# A three-helix minibinder for bacterial ATP:cob(I)alamin adenosyltransferase

Target sequence: MGNVVTKHSISSELAQKMIDQAVAKARQMGVAENIAILDDGGNLKAFSRMDGAPILSIEIAQNKAYTALFGVSTQDFFDFIQRDPSLLAGIPTLARVAAYGGGFPIKVGGEVVGAIGVSGAPTVQHDVDCAKAALALVPDAMRAE

Starting binder sequence: SEEEQEALFEELIVAAFEFLARTPVSRRPEAIEAIREQFAQVPDEELRERLLETLDEFVSMIQ

Computed backbone of the complex, before any changes:
């Protein structure tokens, strides 16, 4: 019986490196994105609004990351809820939920330590490609620094 | 009625996901088990089974 628990959260260093990688990918594709990284508690850890990215996507990027803290991509979450009309009608009414592509959990050693959300490009696939470029930086296992 | 059961299903499932979304990630396994216990106590067998099946499908997806 313990009075505390141990949990892990994404570091600011990794979060910033992920932002930089997502921005580089967006530039390569010629699109402008909002990129949000939340910690395991759902609090904003790092954010970038590229010049030209729509202001409406600022909150959308954050909501995609928040939703992905469930531990699945926002596309997979959509696939889950669309199977049942009551889920599809009800779940999107929750605050801070964005159930469409562009959000991914950040997992290290199987533990969700944060999430990334990307929004602003002409297609969801652009958002996904930017997020995946950033996810390539995430290590397979935790490392003591 | 069927309409009342559908509304109750939606109400209970939305409340469960709201509870999970507001629960810190590290404590979500415990929150899922708490939801399972509450769903298991639903008297209507058809509604209970639907709720538990939906929760089990979600749990399988996030693993």
């Amino acid at each position: 019986m313990g009075n505390v628990v141990t949990k892990h959260s994404i570091s600011s260093e990794l979060a910033q490196k992920m932002i930089d990688q997502a921005v580089a990918k967006a530039r390569q594709m010629g699109v402008a994105e909002n990129i949000a990284i939340l910690d395991d508690g759902g609090n904003l850890k790092a954010f970038s609004r590229m010049d030209g990215a729509p202001i409406l996507s600022i909150e959308i990027a954050q909501n995609k990351a928040y939703t992905a803290l469930f531990g699945v991509s926002t596309q997979d979450f959509f696939d889950f809820i669309q199977r049942d009309p009551s889920l599809l009608a009800g779940i999107p009414t929750l605050a801070r939920v964005a159930a469409y592509g562009g959000g991914f959990p950040i997992k290290v050693g199987g533990e969700v330590v944060g999430a990334i959300g990307v929004s602003g490009a002409p297609t969801v696939q652009h958002d996904v490609d930017c997020a995946k470029a950033a996810l390539a930086l995430v290590p397979d296992a935790m490392r003591a620094e | 009625s069927e309409e009342e059961q559908e509304a109750l299903f939606e109400e209970l499932i939305v409340a469960a996901f709201e509870f999970l979304a507001r629960t810190p990630v590290s404590r979500r396994p415990e929150a899922i088990e708490a939801i399972r216990e509450q769903f298991a106590q639903v008297p209507d067998e058809e509604l209970r089974e639907r709720l538990l099946e939906t929760l089990d499908e979600f749990v399988s997806m996030i693993q």

The site on this adenosyltransferase is largely helical. Target F70, F77 and F80 form an aromatic patch, met by binder F17 and F58. Binder helix 1 runs along target S86, L87, G90 and L94, helix 2 reaches target K7, L69 and V112, and helix 3 makes salt bridges with target R83 and D84.

All structures and binding outcomes here are computational estimates, and none has been measured. Each round is built on, and compared with, the best design so far.

## Helix 3 and the aromatic patch

Round 1 tests E57D+F58H. Binder E57 forms a salt bridge with target R83, and binder F58 rests against all of the aromatic patch. Predicted affinity falls sharply, and the variant cannot be placed with confidence. A smaller, more polar histidine may suit the patch poorly, though the shortened acid could also contribute.

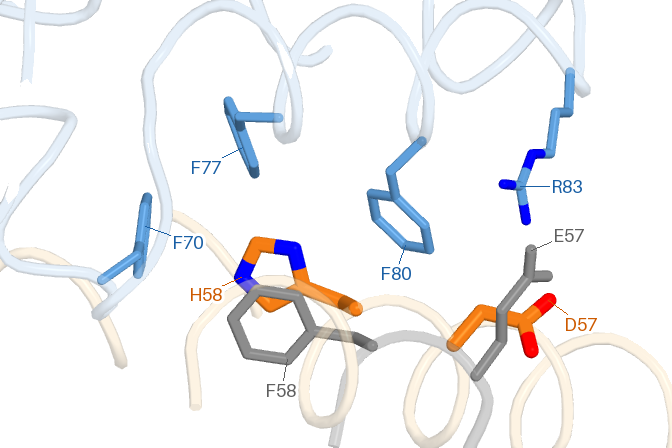
F58H+E57D laid onto the earlier design's pose near target F70, F77, F80 and R83, with old side chains gray, new ones orange and target residues blue. These views use one predicted model apiece and draw its polar contacts as dashes; the text goes by what most predictions agree on, which may be fewer bonds.

Round 2 makes R28Y+F58Y, replacing an arginine hydrogen-bonded to the backbone of target L69 and the phenylalanine on the patch. Predicted binding is essentially unchanged, so the starting design stays. Binder Y28 lies against target F70, while binder Y58 hydrogen-bonds to that residue's backbone and keeps contact with target F80. Binder L20 and I62 also gain contacts, with target F70 and G71 respectively. Gains and losses may roughly cancel.

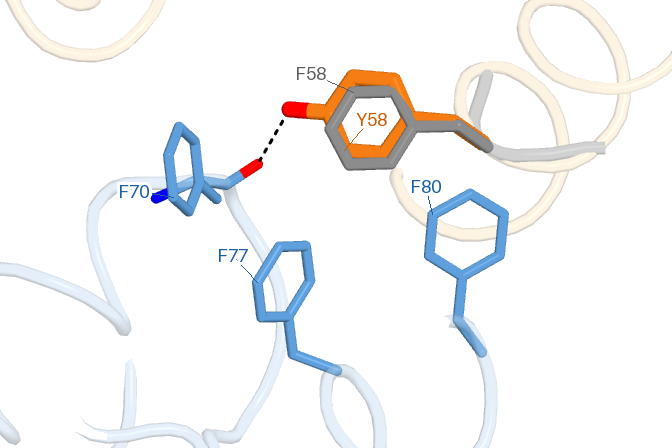
F58Y beside target F70, F77 and F80.

In round 3, F9K+F58S changes the binder ring that touches target S86 along with the one on the patch. The variant ranks far worse and has no reliable pose. Losing both rings probably removes too much nonpolar surface, and serine covers little of the space a phenylalanine fills.

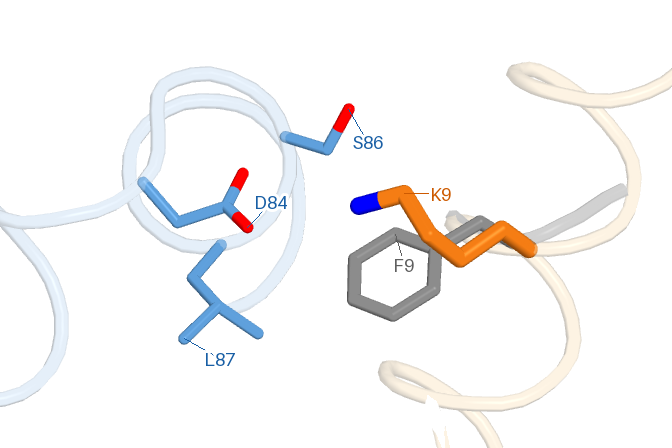
F9K laid onto the earlier design's pose, near target D84, S86 and L87.

Round 4 combines V14Y+F58Y. Binder V14 sits against target G90 and L94, and binder F58 against the patch. Predicted binding is greatly reduced, with no dependable placement. Since F58Y is tolerated in round 2, albeit with another partner, suspicion falls on V14Y. A glycine lets a neighboring helix come close, which may leave no room for tyrosine.

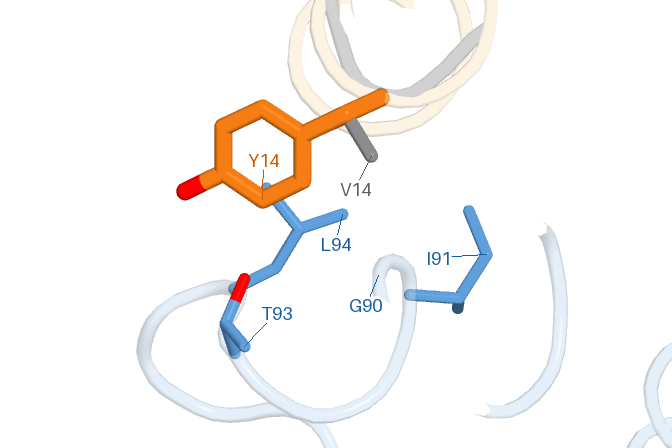
V14Y laid onto the earlier design's pose, near target G90, I91, T93 and L94.

Round 5 introduces F17L+V25R+M61W. Binder F17 contacts the patch and target I91, binder V25 meets target L69 and V112, and binder M61 meets target V72 and F80. Predicted affinity drops steeply, and the binding mode is uncertain. The substitutions remove a ring, put a charge on a nonpolar surface and add bulk, any of which could be responsible.

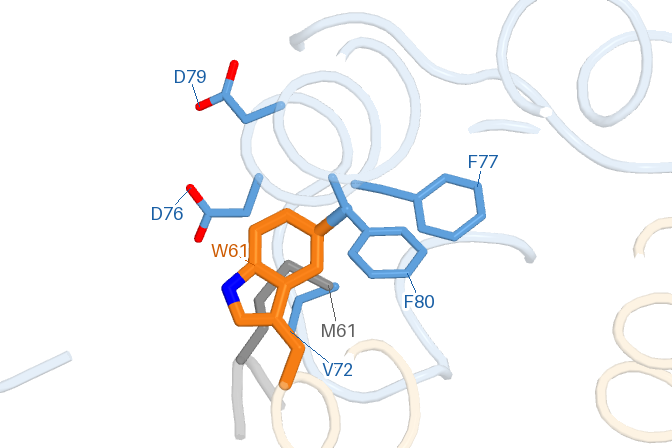
M61W among target V72, D76, F77, D79 and F80.

Round 6 is E6Q+F58M. Binder E6 hydrogen-bonds to target S86 and lies near the like charge of target D84, while binder F58 faces the patch. This design ranks much worse and lacks a trustworthy pose. Neutralizing E6 should ease repulsion, so a plausible reading is that flexible methionine cannot replace a flat ring, although the pair is not separated.

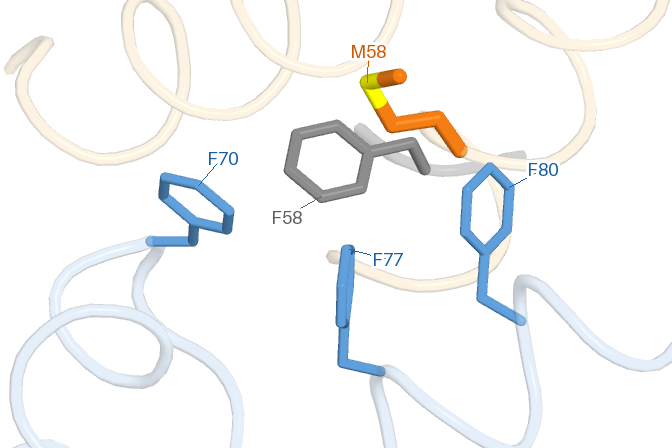
F58M facing target F70, F77 and F80.

Round 7 applies E6D+F9G+F58Y, altering the binder's E6 and F9, both at target S86, and its F58 on the patch. Predicted binding is reduced, and the pose is again uncertain. Glycine removes a side-chain contact and tends to destabilize helices, making F9G a reasonable suspect.

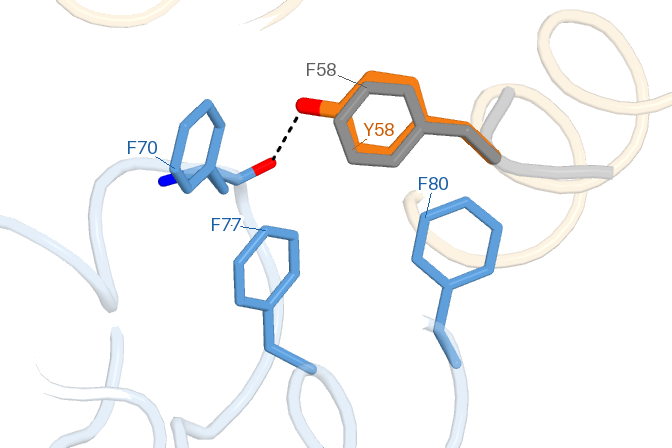
F58Y with target F70, F77 and F80.

## The polar rim and helix 2

Round 8 shortens a pair of binder acids with E6D+E57D. The original glutamates reach target S86 and R83, respectively. Predicted affinity holds about level, and the starting design is retained. Binder D6 only grazes target S86, and binder D57 leans on target F80 without the salt bridge. Those polar links seem dispensable, perhaps because water competes for them. This also points toward F58H as the main problem in round 1.

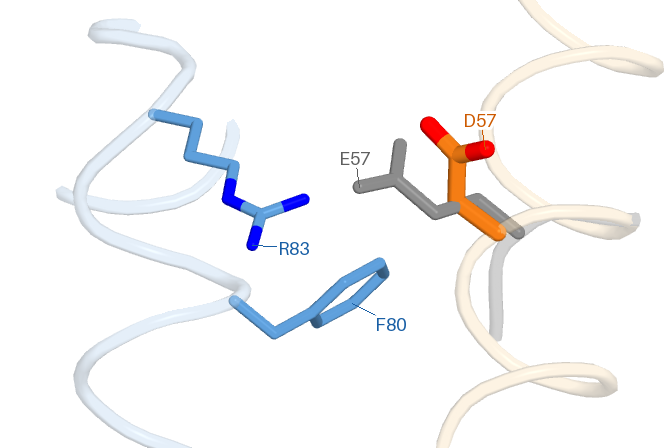
E57D next to target F80 and R83.

Round 9 tests E10Q+V25I. Binder E10 rests on target G90, and binder V25 on target L69 and V112. Predicted affinity rises, making this the best design so far, and both substitutions carry forward. Binder Q10 adds a hydrogen bond to the backbone of target S86, while binder I25 touches target D40 and V112. Binder R28 also gains packing and a hydrogen bond to the backbone of target F70. Glutamine can donate a hydrogen bond where glutamate cannot, which may help, but neither substitution is tested alone.

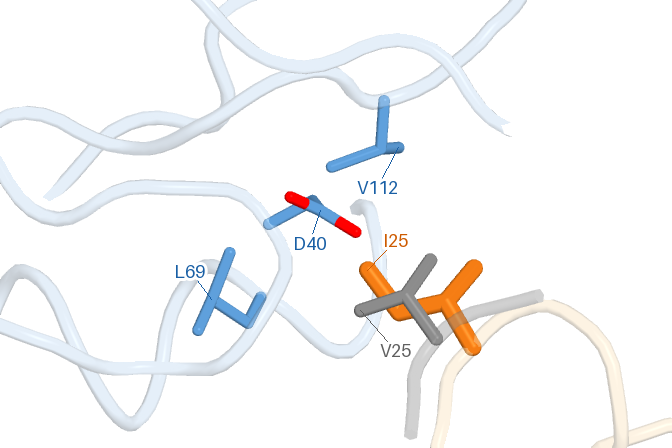
V25I near target D40, L69 and V112.

Round 10 makes F9M+R28M+E57W. Binder F9 now contacts target S86 and L87, binder R28 hydrogen-bonds to the backbone of target L69 and F70, and binder E57 meets target F80 and R83. The result ranks far worse, with no credible docking. Other variants tolerate the loss of those polar links, so the missing ring at position 9 or the bulk of tryptophan may matter more.

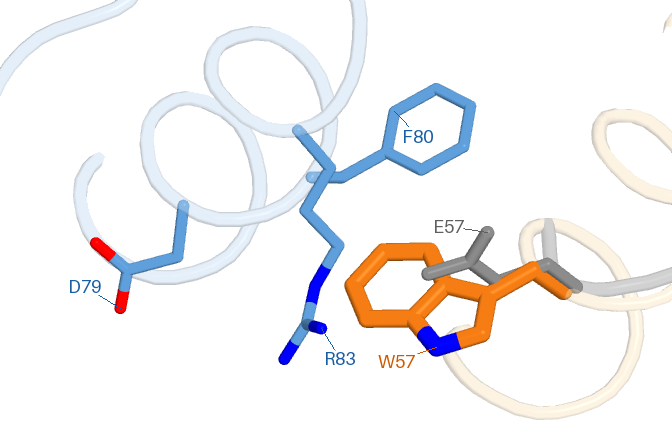
E57W near target D79, F80 and R83.

## Helix 1 and its nonpolar contacts

Round 11 brings E18Y+L20A+S26D. Binder E18 lies against target L94, while binder L20 and S26 only brush target F70 and V5, respectively. Predicted binding is strongly reduced, and no pose is convincing. Such modest contacts do not explain so large a loss. Trimming L20 might loosen the binder's own fold.

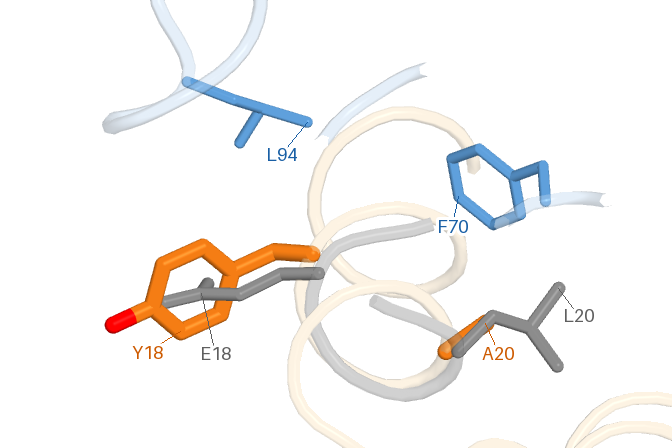
E18Y+L20A with target F70 and L94.

In round 12, V14S+F17L+E57W replaces the binder's valine at target G90 and L94, its phenylalanine at the patch and target I91, and its glutamate at target F80 and R83. Predicted affinity falls a long way, leaving the placement unresolved. Smaller residues at 14 and 17 probably weaken the nonpolar face of helix 1, but E57W, shared with round 10, clouds the attribution.

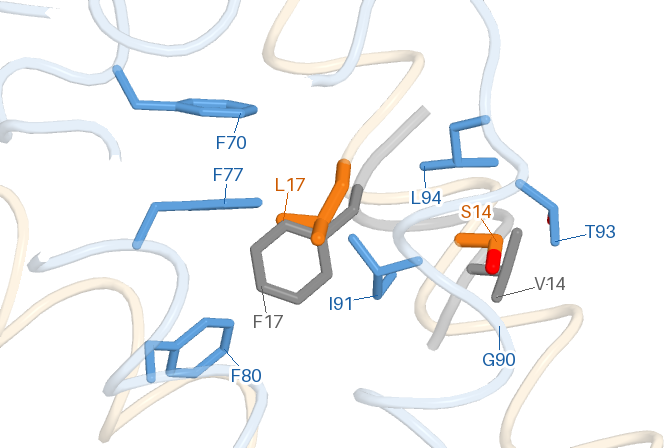
F17L+V14S among target F70, F77, F80, G90, I91, T93 and L94.

Round 13 tries F17Y+R28Q+E57M. Binder F17 sits between the patch and target I91, binder R28 bonds to the backbone of target L69 and F70, and binder E57 pairs with target R83. The variant ranks much worse and has no well-defined pose. Burying a hydroxyl among nonpolar side chains could be costly, though the accompanying substitutions leave that unproven.

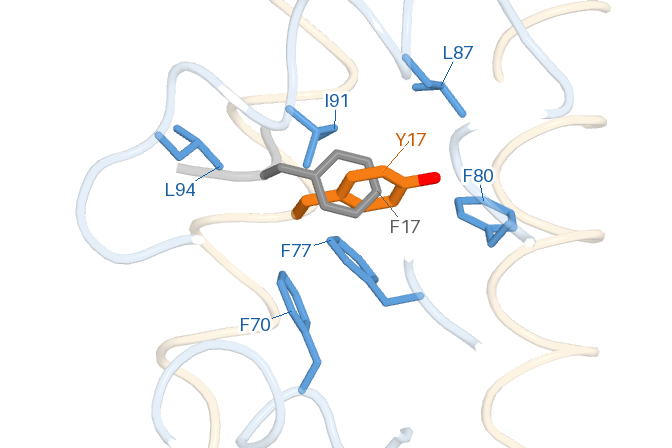
F17Y surrounded by target F70, F77, F80, L87, I91 and L94.

## Helix 2 and the edges of the site

Round 14 is R22Q+I25V+S26H, which includes a return to the starting valine. Binder R22 skims target Y66, binder I25 touches target D40 and V112, and binder S26 grazes target V5. Predicted binding is improved, and this becomes the best design so far. Binder H26 settles against target V5 and K7, binder V25 regains target L69, and binder Q22 remains marginal. Binder R28 loses its contacts with target F70. Histidine's greater reach may account for the gain, and the isoleucine from round 9 appears unnecessary.

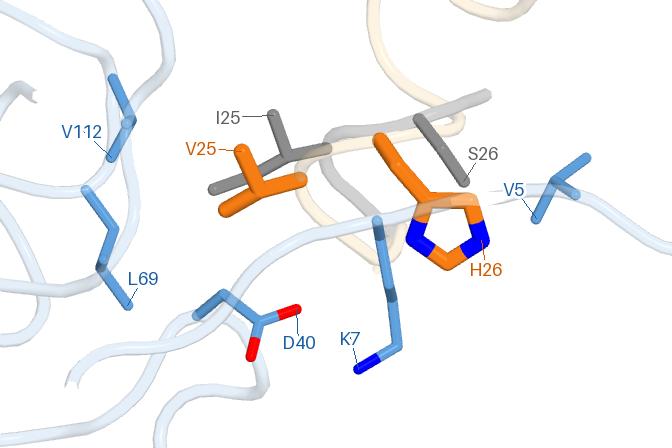
I25V+S26H near target V5, K7, D40, L69 and V112.

Round 15 tests E18D+E57A. Binder E18 touches target L94, and binder E57 lies against target F80 while forming a salt bridge with target R83. Predicted affinity barely moves, so neither substitution is kept. Binder D18 still reaches target L94, whereas binder A57 makes only glancing contact. As in round 8, the salt bridge seems to contribute little.

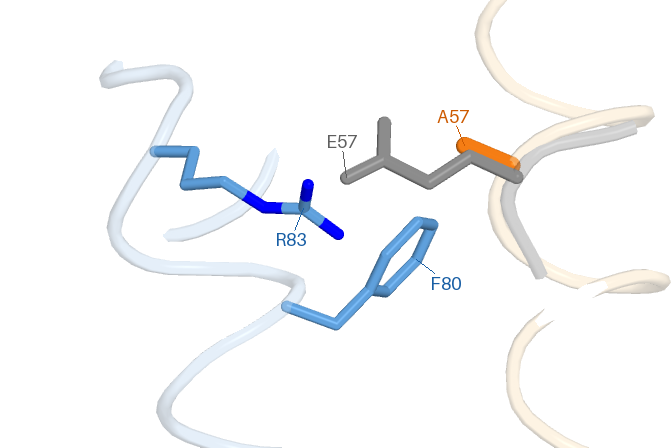
E57A beside target F80 and R83.

Round 16 introduces I13M+R28K+D56N. Binder I13 contacts target L87, binder R28 hydrogen-bonds to the backbone of target L69, and binder D56 has no persistent target contact. The variant ranks better, and all three substitutions enter the best design so far. Binder M13 stays on target L87, binder K28 loses the hydrogen bond, and binder N56 remains off the interface.

Elsewhere, binder F9, L20 and V25 gain packing with target D84, F70 and D40, respectively, while binder H26 loses target V5 and binder T54 loses target L87. Flexible methionine may let helix 1 seat differently, but the contacts single out no cause.

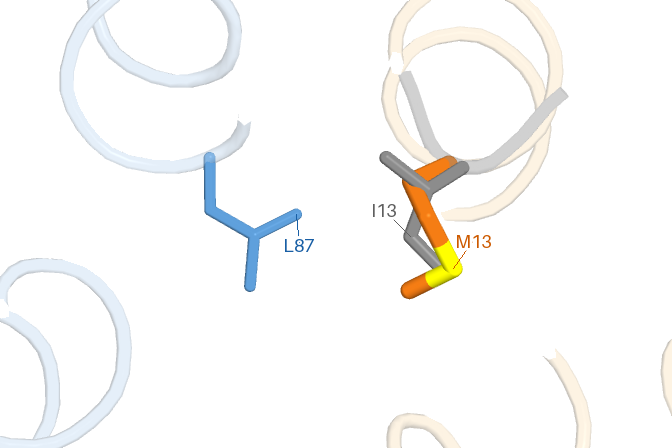
I13M against target L87.

Round 17 makes V25Y+I62Q. Binder V25 nestles among target D40, L69 and V112, and binder I62 rests on target V72. Predicted affinity falls, and the pair is dropped. Binder Y25 retains only target V112. Binder Q62 exchanges its nonpolar contact for a hydrogen bond to the backbone of target F70, a residue that binder K28 now also leans on. These additions apparently do not repay the lost aliphatic packing.

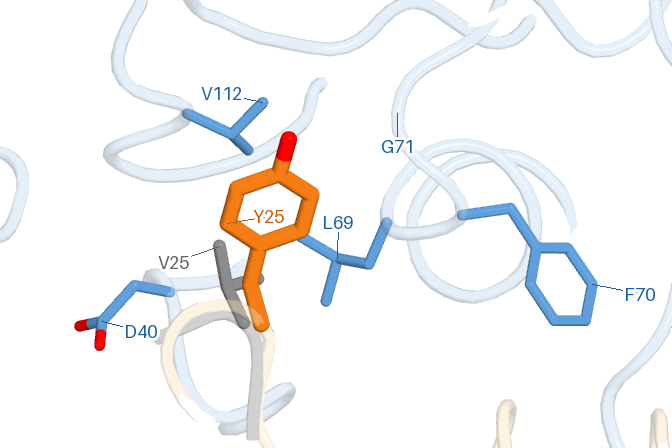
V25Y near target D40, L69, F70, G71 and V112.

## The end of helix 1

Round 18 combines E18R+A21Q+P29K. Binder E18 touches target L94, binder A21 lies against target Y66 and F70 with a backbone hydrogen bond to Y66, and binder P29 has no lasting target contact. Predicted binding is reduced, so nothing carries forward. Binder R18 keeps its contact, binder K29 gains none, and binder F58 picks up target V72. Binder Q21 keeps its packing but trades the bond to target Y66 for one to the backbone of target A95. The larger residue may disturb a close fit, or removing proline may alter helix 2.

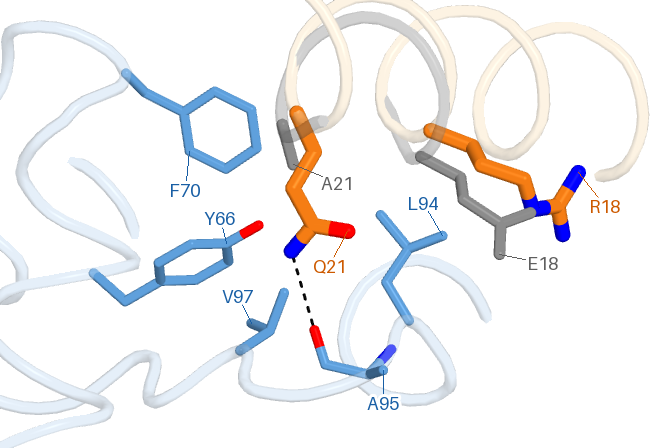
A21Q+E18R with target Y66, F70, L94, A95 and V97.

Round 19 tests L20F+Q22M. Binder L20 sits against target F70, and binder Q22 just reaches target Y66. The design ranks worse and is set aside. Both new side chains make much the same contacts as before, leaving the decline unexplained.

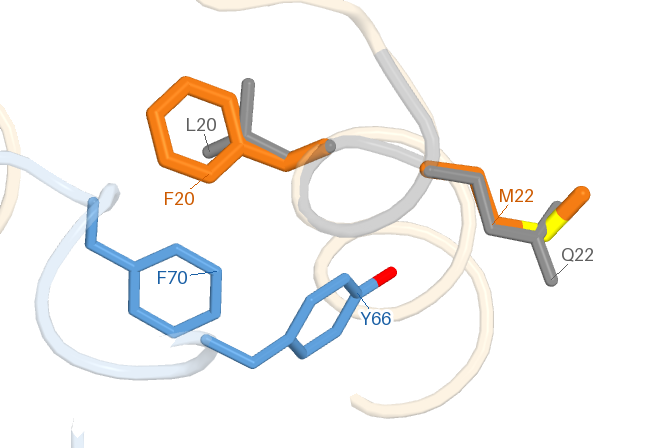
L20F+Q22M near target Y66 and F70.

## The whole interface

The best design overall comes from round 16 and differs from the start by E10Q+I13M+R22Q+S26H+R28K+D56N. It ranks far better than the starting binder, and its interface is predicted with confidence.

Final binder sequence: SEEEQEALFQELMVAAFEFLAQTPVHRKPEAIEAIREQFAQVPDEELRERLLETLNEFVSMIQ

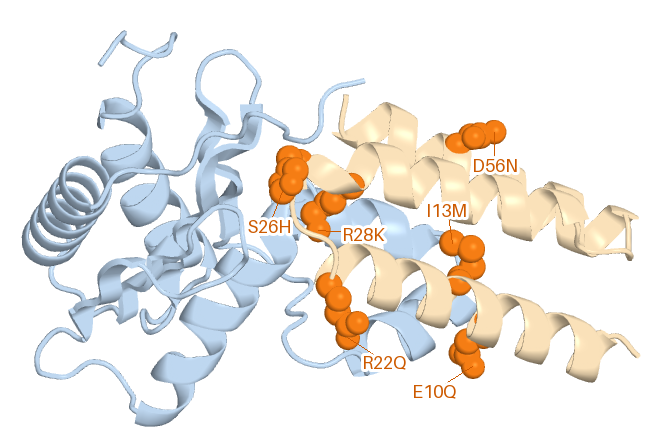
The final complex, with the target pale blue, the binder pale orange and side chains that differ from the start as orange spheres.

## What the target wants

The predictions favor phenylalanines at binder 17 and 58 against target F70, F77 and F80. Tyrosine at 58 is tolerated in one combination, but every variant with histidine, serine or methionine there, or with F17 replaced, ranks far worse. Around this center, they favor F9 and M13 on target L87, compact V14 at target G90, L20 and small A21 by target F70, a branched aliphatic residue at 25, and nonpolar M61 and I62 on target V72.

At the edges, the better-ranked designs carry glutamine at binder 10, bonded to the backbone of target S86, and histidine at 26 against target K7. The salt bridge from binder 57 and the hydrogen bonds from binder 6 and 28 appear optional. The predictions argue against removing the binder's interface rings, adding bulk at 14, 21, 25, 57 or 61, and trading nonpolar packing for polar contacts. Because every round combines substitutions, these preferences for single positions remain inferences.